Scientist: The target is a polymerase nucleotidyl transferase domain-containing protein from Archaea.

Target sequence: MSLDYFKEEWERRINMLKNARQYLKVIKRVCVNEISAECKVILFGSVARGNYRLDSDVDVLVIVPNIKDEWDRSKISVKLHKAINAWDPFEIHVITPEEYKNWYSKFIDIWEEIT

Starting antibody Fv: VH: DVQLQESGPSLVKPSQTLSLTCSVTGDSRRSPSWSWIRKFPGNRLEYMGYVFLSVLTYYNPSLKSRISITRDTSKNQYYLDLNSVTTEDTATYYCANRKQYYWGQGTLVTVSA VL: DIVLTQSPATLSVTPGNSVSLSCRASQSVDNLLHWYQQKSHESPRLLIKYGTELRSGIPSRFSGSGSGTDFTLSINSVETEDFGMYFCQQAFSRNPTFGGGTKLEIK

Predicted structure:
């Protein structure tokens, strides 16, 4: 029973890790069309480097101008997760262009913008 | 697997700064974000905050003026500093990853004169 | 803050019987509600994520249901190792809050 559950969970995670960019293109379309035309989506972390493991996250920056408050940030994150109908393994970080420029861009080594 | 261990003083005097260290072993690429949670006497849990990428922090608003969470990537360590403690800060302090799949063992800190 | 109210505060049960634990949120948290178990002298352990998803390695006698404001943790045929504290946590807001807990104890 637990071995069969582990296999199915493993297969779902591998599929999402392998196809992460397809999910992120959906995130990009929804973000541009429904949140901000200036939305940018950046893949980083082990999936971008190509050395992910089964327990890795898909680390994603979603750069949105004019985030009003922390509730707005949460609602955007939830909306994007629902657009791809997936939570794990995606780690969606909704940030402003200023946060990207001042902090994130300095600490990310390998990244890919989703177009 | 990732393993976490809290360390620091077990007794702190009121008005002082409570300083704890979380030491992380294992592959840090799997857990880029680390958090602190505390459990008060009476079993109430409080999320304190987290650090992501060594610079982006989020703090519980009730602690925002007193709390600092930082990371030393060279030592794979995370730090909690809580200023101006009172006896109401007596709790068991846990470090954990952001998704809380991995928790440290916890360390009891008593704030007493 | 989003307040989570857990009920009952204490639940006494004979092993082999089934129980349900309630968590109510002061506003909708969608499905971003997690359940934790904490046994005596142990760290909390994640059981259920996103309201209904059983964490890998957790026994199938545990299940979660609900969304929005009303959530339930169910344990079918309680075993002696299940006694301890159970907490819900919302992850909808950036300030994730916990419920006050339910103590599951032997009758």
């Amino acid at each position: 029973m637990s071995l069969d559950y582990f296999k199915e969970e493993w297969e779902r995670r591998i599929n999402m890790l392998k196809n992460a960019r397809q999910y992120l293109k959906v995130i990009k379309r929804v973000c541009v069309n429904e949140i901000s035309a200036e939305c940018k989506v950046i893949l980083f972390g082990s999936v971008a480097r190509g050395n992910y493991r089964l327990d890795s996250d898909v680390d994603v920056l979603v750069i949105v101008p004019n985030i009003k408050d922390e509730w707005d940030r949460s609602k955007i994150s939830v909306k994007l997760h629902k657009a791809i109908n997936a939570w794990d393994p995606f780690e969606i970080h909704v940030i402003t262009p200023e946060e990207y420029k001042n902090w994130y861009s300095k600490f990310i080594d390998i990244w890919e913008e989703i177009t | 697997d990732v393993q976490l261990q809290e360390s620091g003083p077990s007794l702190v005097k009121p008005s002082q700064t409570l300083s704890l260290t979380c030491s992380v072993t294992g592959d840090s690429r799997r857990s880029p974000s680390w958090s602190w949670i505390r459990k008060f006497p009476g079993n109430r849990l409080e999320y304190m905050g987290y650090v992501f990428l060594s610079v982006l922090t989020y703090y519980n608003p009730s602690l925002k003026s007193r709390i600092s969470i930082t990371r030393d990537t060279s030592k794979n360590q995370y730090y909690l500093d809580l200023n101006s403690v009172t006896t109401e800060d007596t709790a068991t302090y846990y470090c954990a990853n952001r998704k809380q799949y991995y928790w440290g063992q916890g360390t009891l800190v008593t704030v007493s004169a | 803050d989003i307040v989570l109210t857990q009920s009952p505060a204490t639940l006494s049960v004979t092993p082999g019987n089934s129980v349900s634990l309630s968590c109510r949120a002061s506003q909708s948290v969608d499905n971003l509600l997690h359940w934790y178990q904490q046994k005596s002298h142990e760290s909390p352990r994640l059981l259920i994520k996103y309201g209904t998803e059983l964490r890998s390695g957790i026994p199938s006698r545990f299940s979660g249901s609900g969304s929005g404001t009303d959530f339930t943790l169910s344990i079918n045929s309680v075993e002696t190792e299940d006694f301890g504290m159970y907490f819900c946590q919302q992850a909808f807001s950036r300030n994730p809050t916990f419920g006050g807990g339910t103590k599951l104890e032997i009758k």

Colleague: All the structures and binding outcomes here are computed, and none is measured.

Scientist: Numbering each chain sequentially, with H: for heavy, L: for light and no prefix for the target, would H:Y102D help or hurt the interaction?

Colleague: Neither, really, by prediction. The tyrosine in CDR-H3 only grazes D55, and aspartate finds no lasting partner. The pose shifts, trading some contacts for others, and the starting sequence remains the working design.

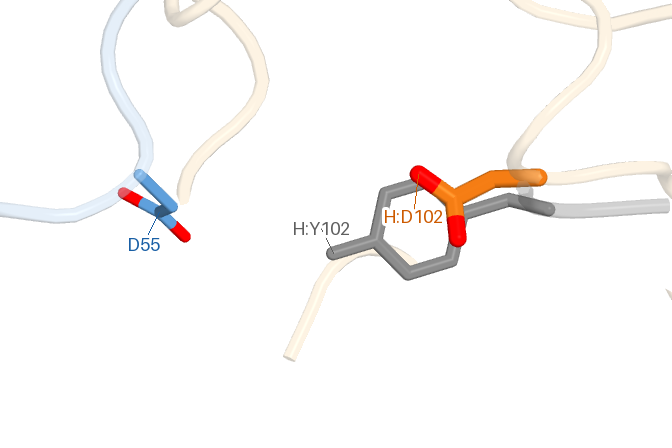
H:Y102D is shown near D55, with the old side chain gray, the new one orange and target residues blue. In every panel, a dashed line is a polar contact in that particular model; only those that persist from model to model count as bonds in the text.

Scientist: Quick sanity check on H:Y101P: gain, loss, or wash?

Colleague: A predicted wash, so it is not kept. Proline gives up this CDR-H3 tyrosine's hydrogen bond to D88. That bond seems dispensable, perhaps because H:K99 and L:K49 also engage D88.

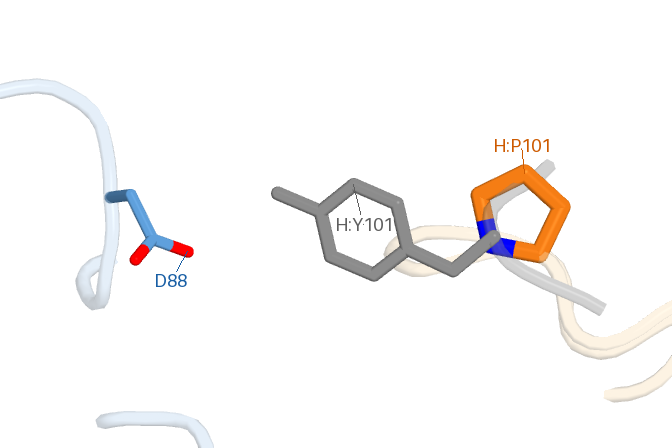
H:Y101P is shown with D88.

Scientist: Is L:F92V favourable or unfavourable for binding?

Colleague: Unfavourable in the model. The CDR-L3 phenylalanine lies against W71 and V78 on a target helix, while its backbone hydrogen-bonds to S74. Valine keeps that bond and the W71 contact, but loses V78, and the pose moves. It is probably too short to span the patch, so phenylalanine stays.

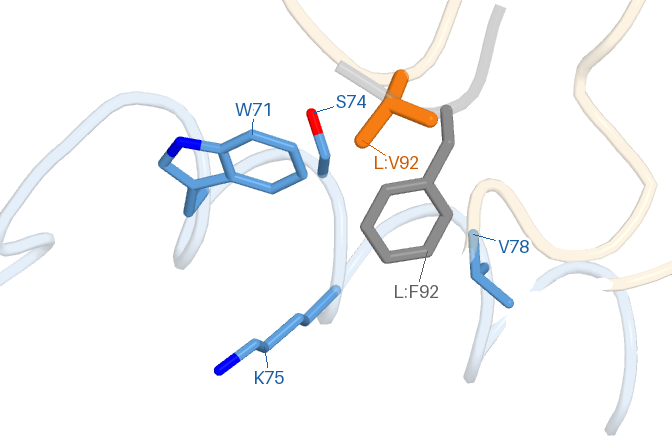
L:F92V is shown with W71, S74, K75 and V78.

Scientist: Would H:R30A/L:D30L help or hurt?

Colleague: It is predicted to hurt badly. In CDR-H1, H:R30 forms a salt bridge with D55, though it sits near the like-charged R53. In CDR-L1, L:D30 pairs with K82. Neither replacement carries a charge, and the mutant has no reliable pose, so the blame cannot be divided. Both are dropped.

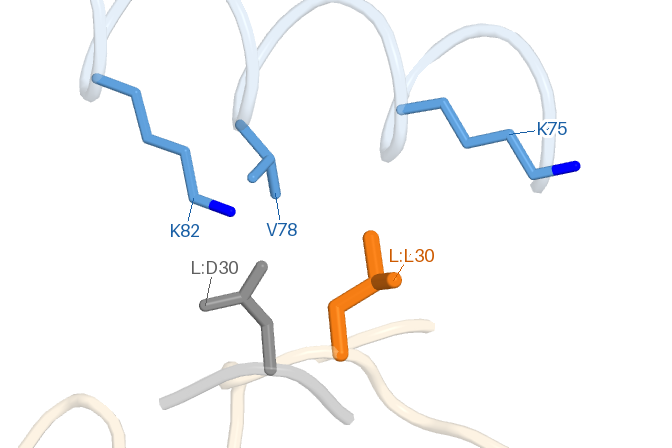
L:D30L is shown with K75, V78 and K82.

Scientist: H:K99N/L:R94V: gain, loss, or wash?

Colleague: A computed loss, and we leave it. H:K99 in CDR-H3 forms salt bridges with D57, D88 and E91, whereas asparagine only hydrogen-bonds to D57. Valine at L:94 in CDR-L3 still touches E70 but cannot form arginine's salt bridge with it. The pose shifts, and H:R98 loses E91 too. Removing positive charge opposite these acids is the likely cost, though neither mutation is isolated.

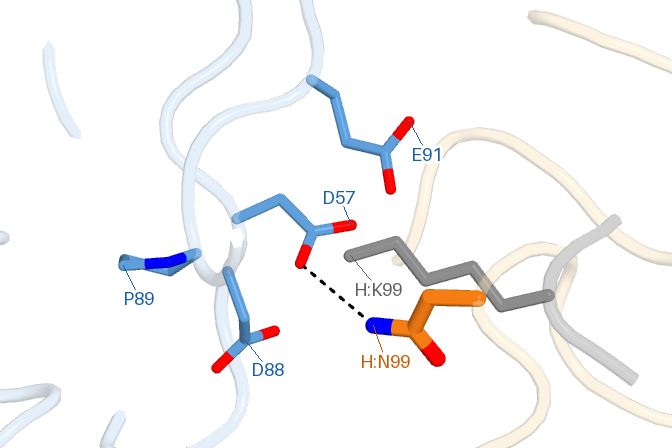
H:K99N is shown with D57, D88, P89 and E91.

Scientist: Is L:D30Q favourable or unfavourable?

Colleague: Predicted unfavourable, with no dependable pose. Glutamine is polar but neutral, so it cannot reproduce the salt bridge to K82. Together with the earlier leucine mutant, this suggests the negative charge matters, and aspartate stays.

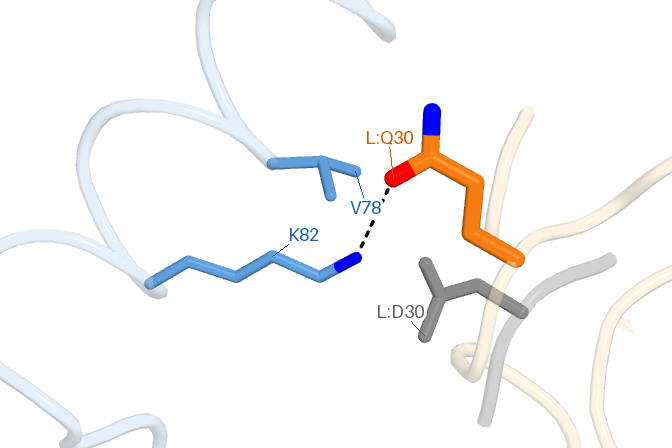
L:D30Q is shown with V78 and K82.

Scientist: Does H:F52K/L:R94Y help or hurt?

Colleague: It hurts greatly in the prediction and is discarded. H:F52 in CDR-H2 nestles against F44, H93 and Y104, an aromatic setting that should suit lysine poorly. Tyrosine at L:94 also removes the charge that pairs with E70. Either could be responsible, and the mutant's pose is too uncertain to say more.

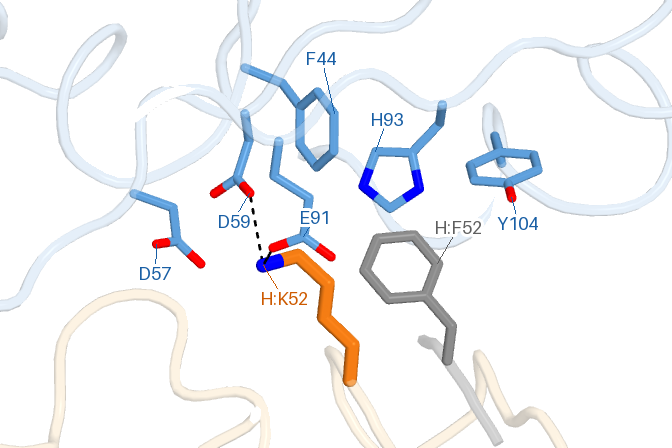
H:F52K is shown with F44, D57, D59, E91, H93 and Y104.

Scientist: Quick check on H:L56Y: gain, loss, or wash?

Colleague: A predicted loss, so leucine remains. It rests against Y104 from CDR-H2. The larger, stiffer tyrosine may not fit there, but without a trustworthy pose that is a guess.

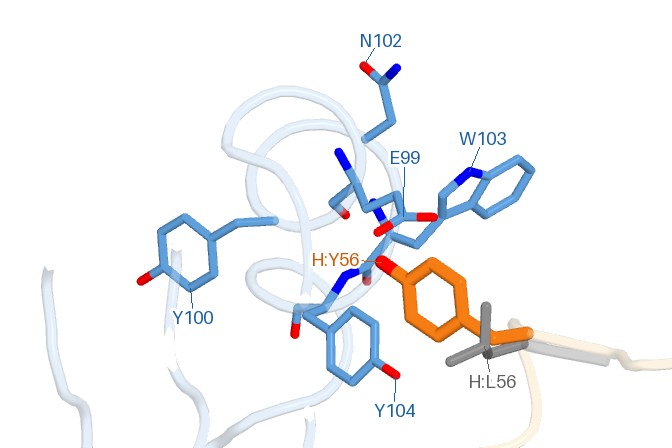
H:L56Y is laid onto the earlier design's pose, with E99, Y100, N102, W103 and Y104.

Scientist: And L:Y50F/L:F92A, favourable or unfavourable?

Colleague: Strongly unfavourable in the model, which cannot place this mutant with confidence. L:Y50 in CDR-L2 lies against W87, and phenylalanine removes only its hydroxyl. Alanine at L:92 removes the whole ring that covers W71 and V78. The valine result makes that a plausible cause, though the hydroxyl may count too. Neither is kept.

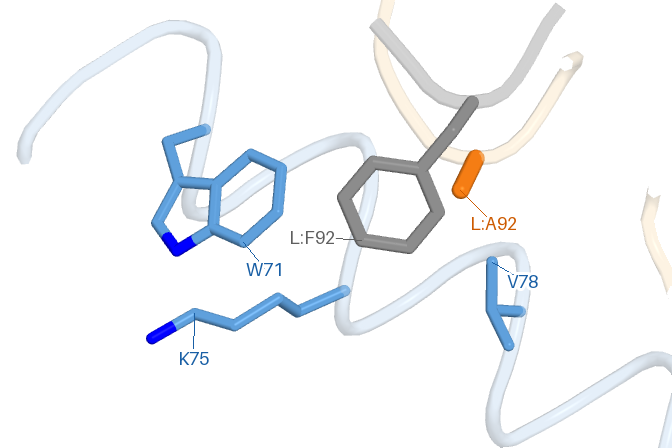
L:F92A is shown with W71, K75 and V78.

Scientist: Would L:E53Q/L:P96R help or hurt?

Colleague: It is predicted to help, and becomes the working design. Neither original residue has a stable target contact. Glutamine in CDR-L2 just brushes W87, and arginine in CDR-L3 still makes no lasting contact. Elsewhere, H:V55 trades F107 for K106, while H:F52 and H:L56 lose Y104. These contacts do not explain the gain. A more positive binder might suit the acidic parts of the site, but that is speculation.

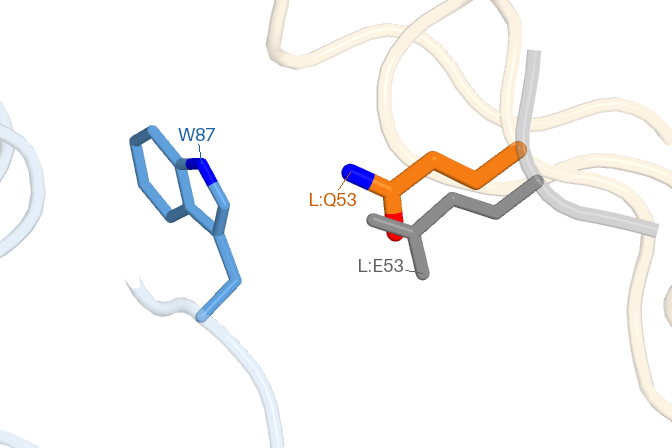
L:E53Q is shown with W87.

Scientist: H:L53Y: gain, loss, or wash?

Colleague: A wash, as computed. In the working design, this CDR-H2 leucine touches F44, W103 and F107. Tyrosine keeps only F44, so the position seems fairly tolerant, but there is no reason to replace leucine.

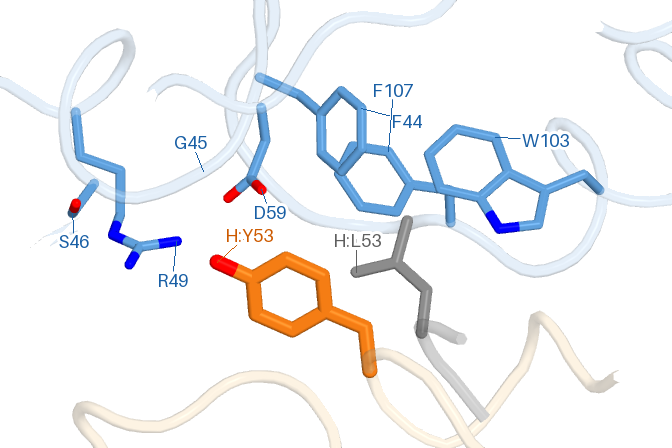
H:L53Y is shown with F44, G45, S46, R49, D59, W103 and F107.

Scientist: Is H:K99Y/L:Y50V favourable or unfavourable?

Colleague: Predicted unfavourable, and set aside. Tyrosine at H:99 exchanges the salt bridges to D57 and D88 for glancing contact with D57, F90 and E91. Valine at L:50 loses W87. Nearby, H:Y101 loses its hydrogen bond to D88 and L:N31 comes away from W87. Both mutations seem to loosen the hold on this target loop, and their shares are unknown.

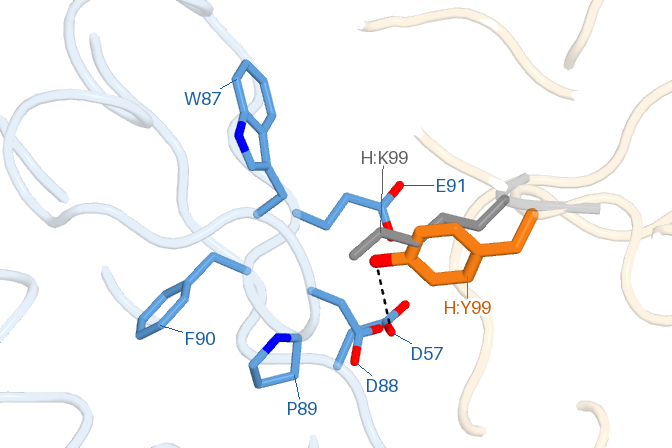
H:K99Y is shown with D57, W87, D88, P89, F90 and E91.

Scientist: Would L:S93L help or hurt?

Colleague: Help, according to the model. Serine in CDR-L3 hardly reaches S74, while leucine settles against E70 and W71. It probably extends the nonpolar contact that neighbouring L:F92 makes with this helix. It joins the working design.

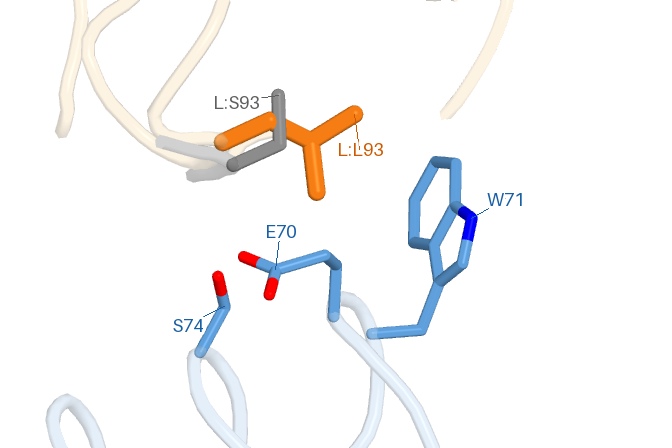
L:S93L is shown with E70, W71 and S74.

Scientist: Sanity check on L:L93Y/L:R94K: gain, loss, or wash?

Colleague: A predicted loss, so leucine and arginine stay. Tyrosine still touches E70 and W71, and lysine keeps the E70 salt bridge without arginine's close approach to R73. L:L54 even gains a backbone hydrogen bond to Y5. The contacts offer no clear explanation, and either mutation could be the cause.

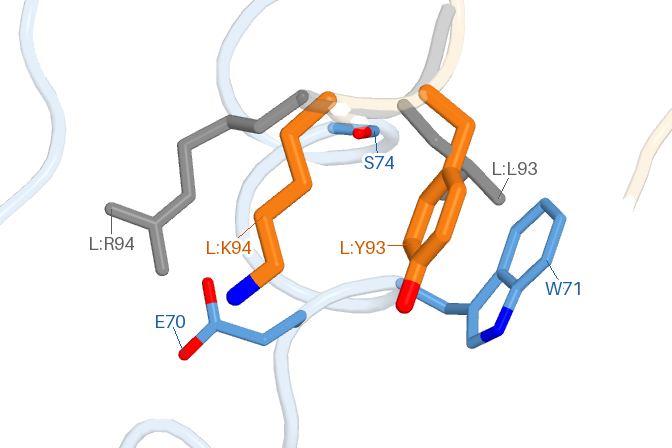
L:L93Y/L:R94K is shown with E70, W71 and S74.

Scientist: Is H:Y102L/L:N31E favourable or unfavourable?

Colleague: Favourable in the prediction, and both are carried forward. Leucine gives up tyrosine's faint contact with D55. Glutamate in CDR-L1 keeps asparagine's packing against W87 and adds a hydrogen bond to it, plausibly through its longer reach. L:K49 also gains a salt bridge to E9, and L:Y50 now touches D88. The new contacts lie on the light chain, but no single mutant establishes which mutation earns the gain.

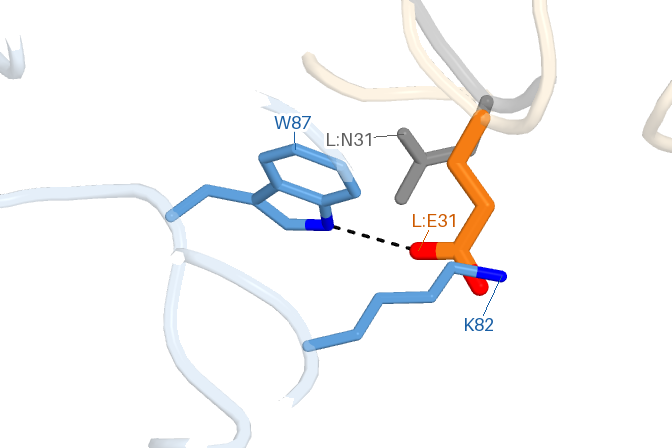
L:N31E is shown with K82 and W87.

Scientist: Which design comes out best overall?

Colleague: That one, carrying H:Y102L/L:N31E/L:E53Q/L:S93L/L:P96R. It is predicted to bind far better than the start, and its modelled interface is confident.

Final sequence: VH: DVQLQESGPSLVKPSQTLSLTCSVTGDSRRSPSWSWIRKFPGNRLEYMGYVFLSVLTYYNPSLKSRISITRDTSKNQYYLDLNSVTTEDTATYYCANRKQYLWGQGTLVTVSA VL: DIVLTQSPATLSVTPGNSVSLSCRASQSVDELLHWYQQKSHESPRLLIKYGTQLRSGIPSRFSGSGSGTDFTLSINSVETEDFGMYFCQQAFLRNRTFGGGTKLEIK

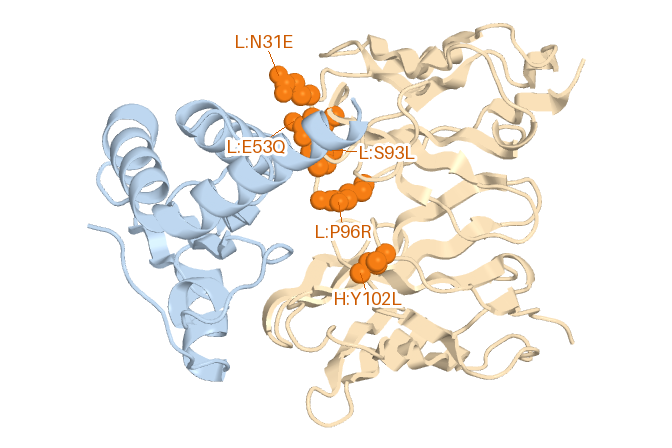
The whole final complex is shown with the target pale blue, the binder pale orange and side chains that differ from the start as orange spheres.

Scientist: So what does this target want from a binder?

Colleague: The predictions favor nonpolar cover on the helix bearing W71 and V78, with phenylalanine at L:92 and leucine at L:93. Charges flank that patch, with L:D30 meeting K82 and L:R94 meeting E70.

The acids D57, D88 and E91 suit positive partners, supplied by H:K99, H:R98 and L:K49. W87 takes the ring of L:Y50 and a hydrogen bond from L:E31. The aromatic surface around F44, W103 and F107 suits the hydrophobic CDR-H2 residues H:F52, H:L53, H:V55 and H:L56. H:101 and H:102 look more forgiving.

The clearest things to avoid are shrinking L:F92, neutralising L:D30 and putting tyrosine at H:56. Replacing H:K99, H:F52, L:Y50 or L:R94 also looks risky, although that evidence comes only from paired mutations.